# Mutating a minibinder against a MobA-like protein

The target was a MobA-like NTP transferase domain-containing protein from Gammaproteobacteria.

Target sequence: MASLSQLVALVLAAGSSRRFGSDKRLARLSDGRTLLAASFENAHNVFFDVRVVLRLEDEPSHLGLPTDGKVVRSTRSGEGMAHSLAAGVSAVLDSNALAIAVLLGDMPRIDSATLRALARLSTADNIVVPSQNGKRGHPVIFGRNFWPELLVLQGDTGARDLLLRHPHHVIEVAVPDAGIHLDIDHPDRLEQ

Starting minibinder: MTLKIKILSEGLSEEEKEERDKALVKLAKRIMAKKGASKDPITIKLEGEDGDYGVFLPYTPSFKEDVEEALKEETNPAAKKFLEEVLEELDKQ

In silico complex, binder last:
């Protein structure tokens, strides 16, 4: 059984903003928060232990993150999301957490009810993934037994391939939350 | 074939919801371990004050028997009630 105190939320925020035209982590939503701060706060409202993966050069306060936040540095952020995820998992190996919830720093619209539903179904031996209208989304919660495989992922499809290798450990959860699909990858989406 | 089983969870404590969800996960693990399981899902939809969500399980011809076996092994009252409700909803199909 995984309670919220036994989960770590990992917000991946070291990726590029190529399609956005500027550093999208600093773009502001209609409520005044930066994109990254909103995504981080949504995780922090549910999970007790929230970590953010940043580039080596990033300054958390300049990104709208709290000064007491737990930061993980990705030294290989230019090599894709798999390296950022591996860095985050490495940072929590010595914790007592049973699972890690992997969130993206550009998805500010995921409902707290969705996050809580996924967390309640998590164990050390399963992978929990949300879906809506037949399409899987984010976040994905990886039980601790799968962390060794997360540490060695390569490329941008590695996490999807991990799910395909373990179909009997994947619990797909239908949620009424379109926010599980809504990444902000263009300025037009800031008001969505 | 897609079967939808709706389970109401109004009035459960947080501990009761946790025990129900553990029973659902144990049932899922039992069913997913079987060879020959269909990719056609059974959806167990949990409805309640925290919002609705559903869990997809692969359909097998022995699904009812698997729930009955899980019920025999279960000792927690909230978990047993959940499994009993799944069986009741199956019988309505």
């Amino acid at each position: 059984m995984a309670s919220l105190s036994q989960l770590v939320a990992l917000v991946l925020a070291a990726g590029s903003s190529r399609r956005f035209g500027s550093d999208k982590r600093l773009a502001r939503l209609s409520d005044g928060r930066t994109l990254l701060a909103a995504s981080f706060e949504n995780a922090h409202n549910v999970f007790f232990d929230v970590r953010v993966v940043l580039r080596l050069e990033d300054e958390p306060s300049h990104l709208g993150l709290p000064t007491d936040g737990k930061v993980v540095r990705s030294t290989r952020s230019g090599e894709g999301m798999a390296h950022s995820l591996a860095a985050g998992v490495s940072a929590v190996l010595d914790s007592n957490a049973l699972a890690i919830a992997v969130l993206l720093g550009d998805m500010p619209r995921i409902d707290s009810a969705t996050l809580r539903a996924l967390a309640r179904l998590s164990t050390a031996d399963n992978i929990v993934v949300p879906s809506q209208n037949g399409k899987r989304g984010h976040p994905v919660i990886f039980g601790r037994n799968f962390w060794p495989e997360l540490l060695v992922l390569q490329g941008d499809t590695g996490a999807r391939d991990l799910l395909l290798r373990h179909p009997h450990h994947v619990i797909e959860v239908a949620v009424p939350d379109a926010g599980i699909h809504l990444d902000i990858d263009h300025p037009d989406r800031l008001e969505q | 074939m897609t079967l939808k089983i709706k389970i109401l969870s109004e009035g459960l404590s947080e501990e009761e919801k946790e025990e129900r969800d553990k029973a659902l996960v144990k049932l899922a693990k039992r069913i997913m371990a079987k060879k020959g399981a269909s990719k056609d899902p059974i959806t167990i939809k949990l409805e309640g004050e925290d919002g609705d969500y559903g869990v997809f399980l692969p359909y097998t011809p022995s699904f009812k028997e698997d729930v009955e076996e899980a019920l025999k092994e279960e000792t927690n009252p909230a978990a047993k009630k959940f499994l009993e409700e799944v069986l009741e909803e199956l019988d309505k199909q």

Every structure and binding effect described here was predicted by computer, and none was measured.

## 1. Y53W

As a variant of the starting design, Y53W was predicted to bind about equally well. On binder strand 3, Y53 had rested against target A117, L121 and V173, whereas tryptophan kept only L121. Its larger ring may have compensated for the lost contacts. The starting design remained the incumbent, the best so far.

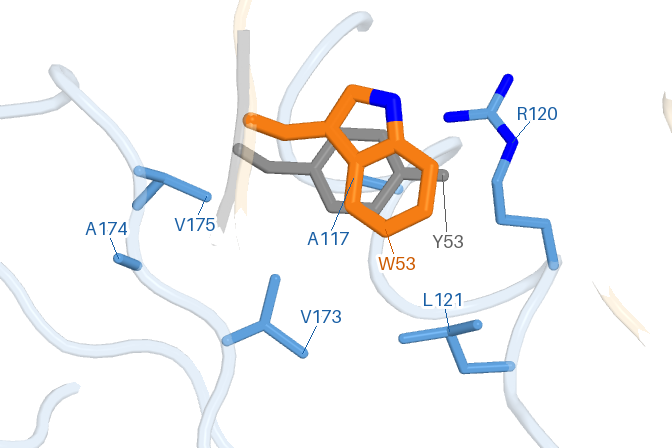
Y53W near target A117, L121 and V173, with the old side chain gray, the new one orange and target residues blue. Only one of the repeated predictions is pictured each time, with dashes for its possible hydrogen bonds; the text counts only contacts that most of the models share.

## 2. F56W

F56W reduced predicted target engagement relative to the incumbent. F56, also on strand 3, had made a backbone-to-backbone hydrogen bond with target E172 and packed against E172 and A174. The mutant could not be placed reliably, perhaps because a broad, rigid indole fitted poorly beside the paired strands.

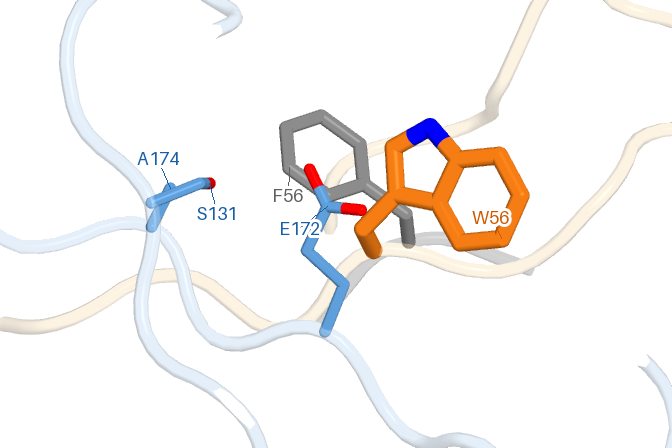
F56W beside target S131, E172 and A174.

## 3. L24M

The L24M mutant bound the target worse in the prediction. L24, on binder helix 1, had only grazed target L121, and the mutant had no dependable bound arrangement. So slight a contact did not explain the loss.

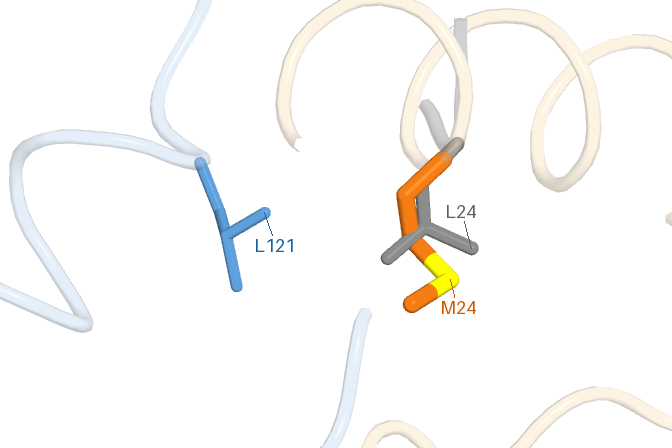
L24M next to target L121.

## 4. M32I

When M32I was introduced into the incumbent, predicted binding was essentially unchanged. At this helix 1 position, both residues lay against target H168 and hydrogen-bonded to it through the backbone. Either hydrophobic side chain apparently served, and methionine stayed.

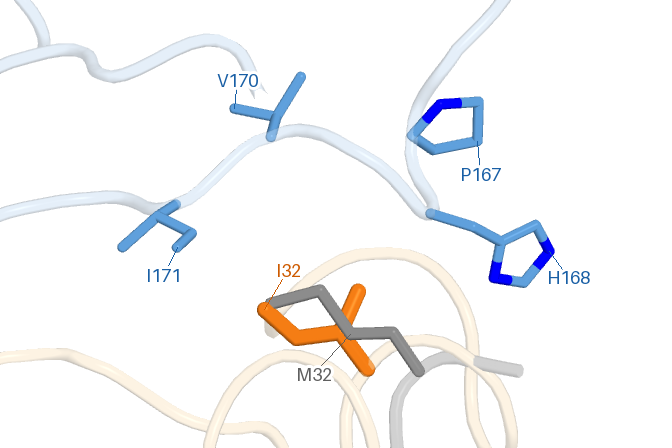
M32I with target P167, H168, V170 and I171.

## 5. D21Q

The D21Q variant was a weaker predicted binder than the incumbent. From helix 1, D21 had formed a salt bridge with target R120 and touched L121; with glutamine, the binder's placement became uncertain. Glutamine can hydrogen-bond but is neutral, so the negative charge probably mattered.

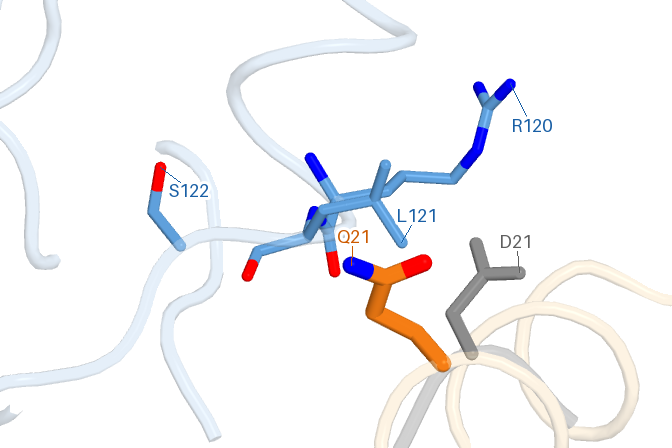
D21Q, overlaid on the earlier design's pose, near target R120, L121 and S122.

## 6. E18D

The computed effect of E18D was improved engagement of the target. E18, on helix 1, had made no lasting target contact, but aspartate formed a salt bridge with target R120. Binder K17 also gained a backbone hydrogen bond to that arginine. Shortening the side chain by a methylene presumably put the same charge in a better position. This mutant became the incumbent.

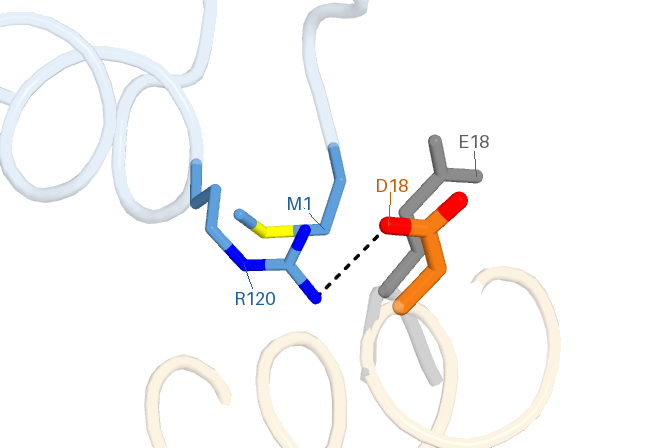
E18D with target M1 and R120.

## 7. K29Y and Y53H

The mutant carrying K29Y and Y53H was predicted to bind far worse. In the incumbent, K29 on helix 1 only brushed target D125, while Y53 covered target A117, L121 and V173. No trustworthy complex emerged for the mutant. The smaller, more polar histidine may have suited that hydrophobic patch poorly, but the effects of the two mutations could not be separated.

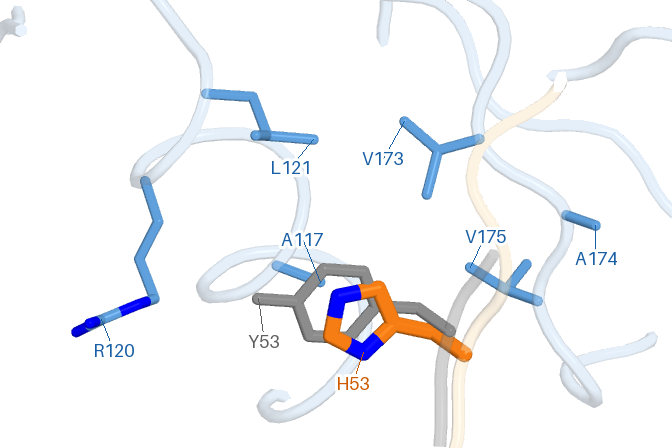
Y53H near target A117, L121 and V173.

## 8. D50R

Introducing D50R into the incumbent greatly improved predicted binding. D50, in a binder loop, had scarcely reached target A113. Arginine packed against it and formed a salt bridge with target D111, plausibly helped by its length and opposite charge.

Other contacts shifted too. Binder E49 gained packing with target A113 and a salt bridge with R116, and binder D21 settled against target R120, although binder K17 lost its backbone hydrogen bond there. The benefit may therefore have been partly indirect. The new incumbent carried E18D and D50R.

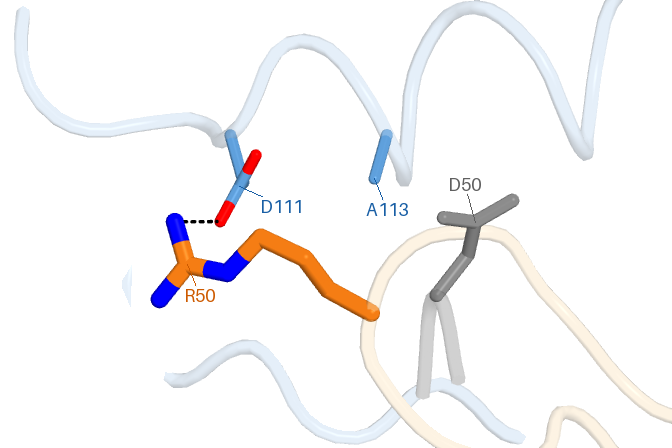
D50R beside target D111 and A113, with the old binder overlaid on the new pose.

## 9. E49Y

As a variant of the incumbent, E49Y was a far weaker predicted binder. This loop residue traded its contacts with target A113 and R116 for a glancing touch on L121. Binder R50 left target D111 and A113 and lay against the like-charged R120, which binder K17 no longer packed against. Binder D52 gained contact with target P176. Removing the acid seemed to have rearranged the loop's contacts into a poorer charge match.

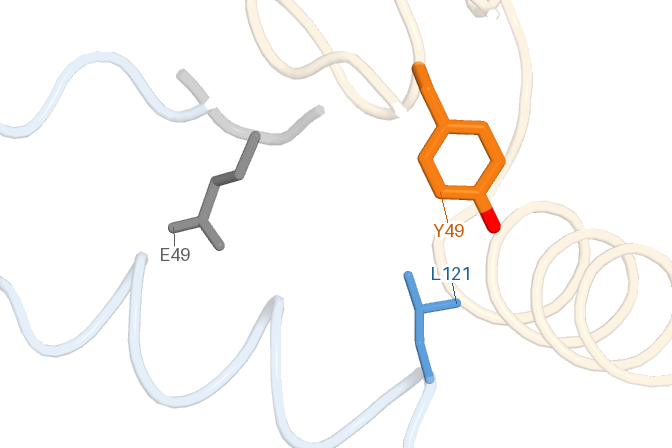
E49Y near target L121, with the old binder overlaid on the new pose.

## 10. E14Y and R50L

Together, E14Y and R50L sharply reduced modelled target engagement. In the incumbent, E14 on helix 1 formed a salt bridge with target R120, while R50 paired with target D111 and touched A113. Neither neutral replacement could make a salt bridge, and the mutant found no convincing position. The lost charges were a likely cause, though neither mutation could be blamed alone.

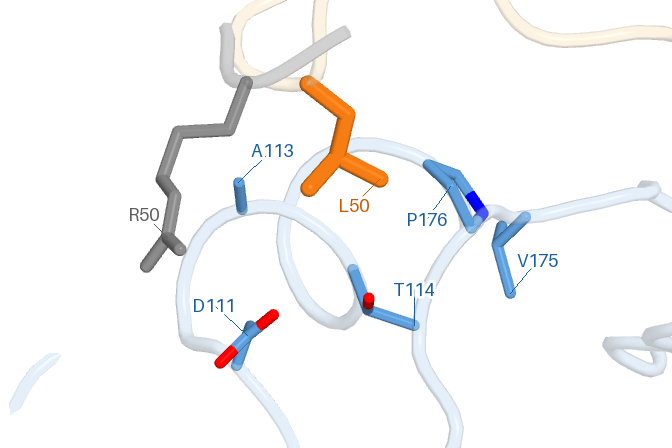
R50L among target D111, A113, T114 and P176.

## 11. E49D and F56H

With E49D and F56H, the binder was expected to hold the target far less well. D49 still touched target A113, but its salt bridge moved from R116 to R120. H56 kept the backbone bond and packing with target E172 but lost A174. The changed charge partner, the reduced packing or both could have been responsible.

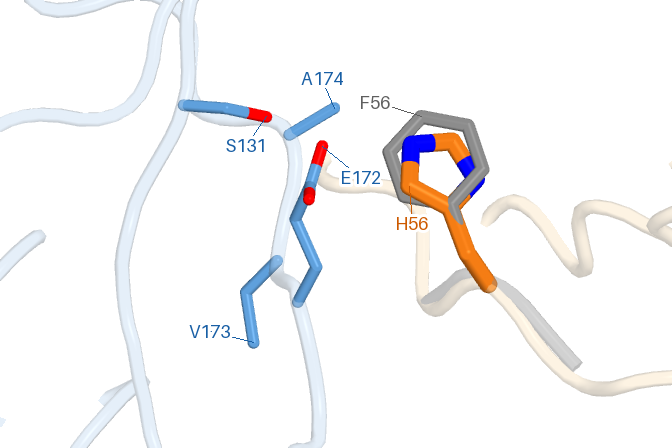
F56H beside target S131, E172, V173 and A174.

## 12. E14Q

When E14Q was introduced, predicted binding was greatly weakened. The salt bridge from E14 to target R120 gave way to a marginal contact, and the bridge between binder K29 and target D125 also disappeared. Because glutamine has nearly the shape of glutamate, the comparison pointed to charge as the important property.

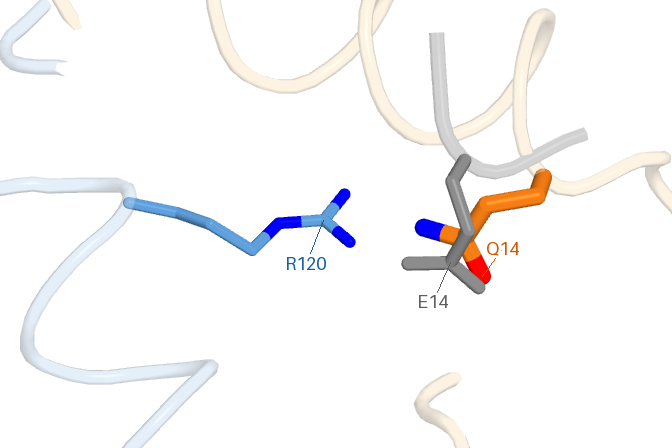
E14Q next to target R120.

## 13. E14R

The E14R mutant was computed to be a far weaker binder than the incumbent. It put a positive charge where E14 had paired with target R120, and no reliable docking resulted. Repulsion was plausible, although E14Q suggested that losing the acid was damaging enough.

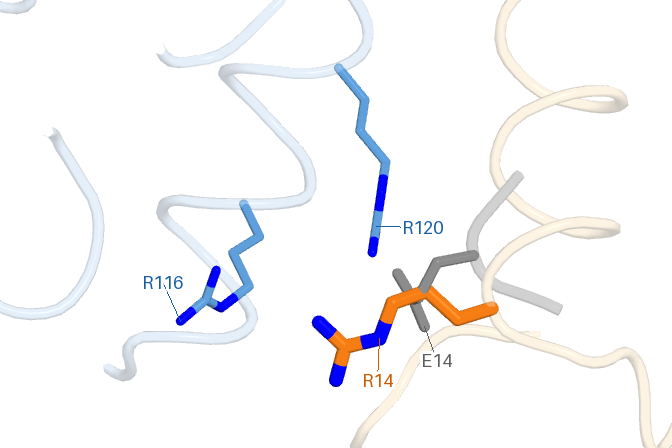
E14R with target R116 and R120.

## 14. Y53N

The predicted effect of Y53N was a steep fall in target engagement. In this incumbent, Y53 leaned on target A117 and V173; with asparagine, the binding arrangement was unresolved. A short polar amide probably could not cover the nonpolar surface as tyrosine had.

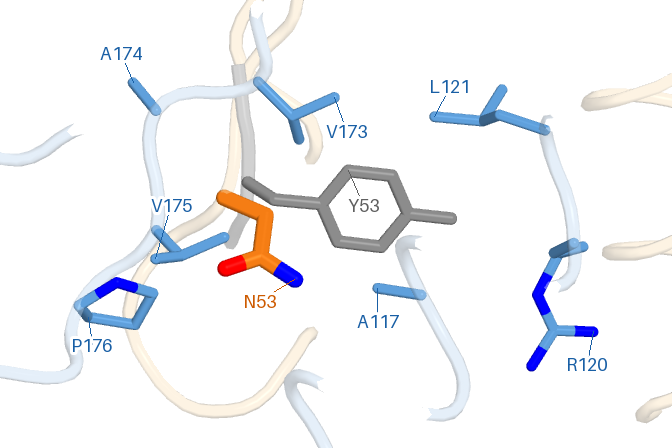
Y53N, overlaid on the earlier design's pose, near target A117, L121 and V173.

## 15. R50D and F56R

The mutant combining R50D and F56R bound the target better in the prediction. Back as aspartate, position 50 gave up target D111 and A113. R56 no longer packed against target A174, but it kept the backbone bond and packing with E172 and added a salt bridge to it. Binder Y53 regained target L121, and binder V55 met target I171. Meanwhile, binder K17 and D21 lost packing with target R120, as did binder E49 with target A113.

This mutant became the incumbent. It differed from the earlier E18D incumbent only by F56R, yet surpassed that design's successor, which suggested that pairing arginine with target E172 was valuable. Whether reverting position 50 helped or hurt remained unknown.

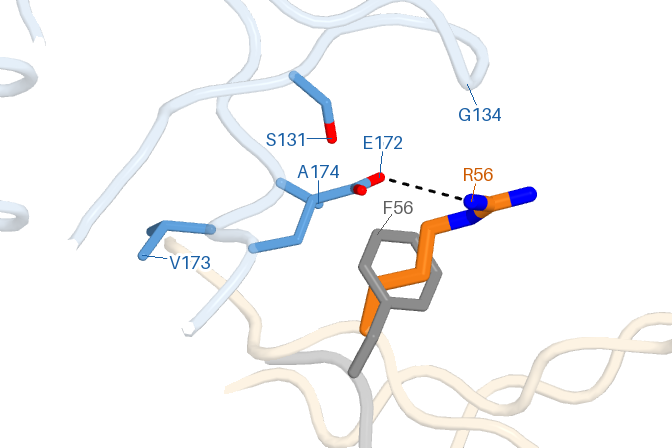
F56R beside target S131, G134, E172 and A174.

## 16. Y53L

Introducing Y53L into the incumbent severely weakened predicted binding. Tyrosine had spanned target A117, L121 and V173, while the leucine mutant could not be positioned with confidence. Hydrophobicity alone thus seemed insufficient. Since only tryptophan had been tolerated here, a large aromatic ring was the likely requirement, and Y53 stayed.

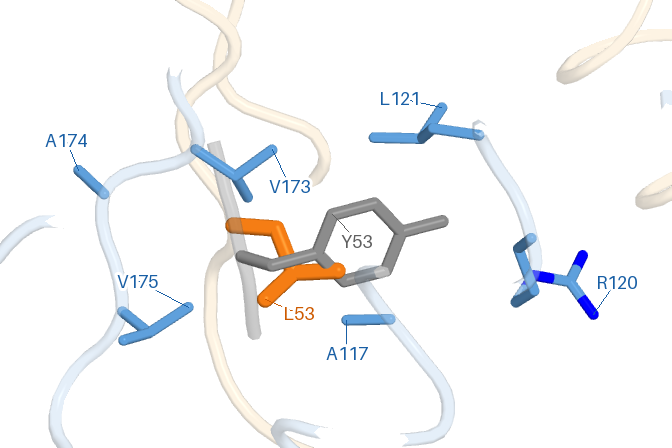
Y53L near target A117, L121 and V173.

## The final design and what the target favored

The best design was mutant 15, which differed from the start by E18D and F56R. It was predicted to bind far better than the starting design, and its interface was modelled with confidence.

Final sequence: MTLKIKILSEGLSEEEKDERDKALVKLAKRIMAKKGASKDPITIKLEGEDGDYGVRLPYTPSFKEDVEEALKEETNPAAKKFLEEVLEELDKQ

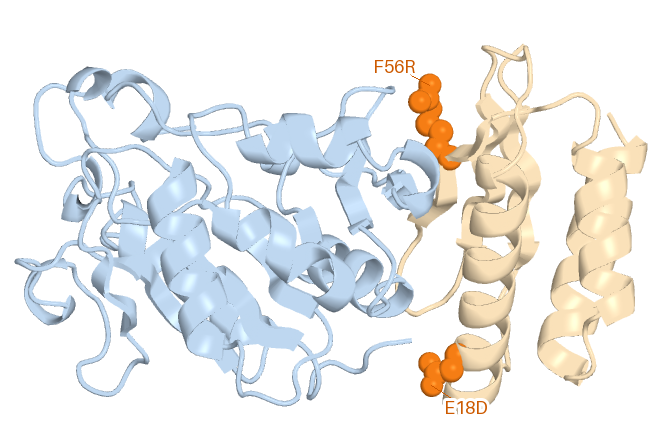
The final complex, with the target pale blue, the binder pale orange and the side chains changed by E18D and F56R as orange spheres.

The predictions favored acidic side chains on binder helix 1, with E14, D18 and D21 all pairing with target R120. Farther along, binder V25 touched target M1 and L121, binder K29 paired with target D125, and either methionine or isoleucine served at position 32 against target H168.

On strand 3, the favored design joined the backbones of binder G54 and R56 to target A174 and E172, respectively. It placed a large aromatic residue at position 53 over target A117, L121 and V173, and arginine at 56 opposite target E172. In the loop, binder E49 and R50 offered useful pairing with target R116 and D111, although the best design did without R50.

The changes to avoid, according to the predictions, were removing the negative charge at binder positions 14 or 21, placing tyrosine at 49, shrinking the side chain at 53, and using tryptophan at 56 or methionine at 24.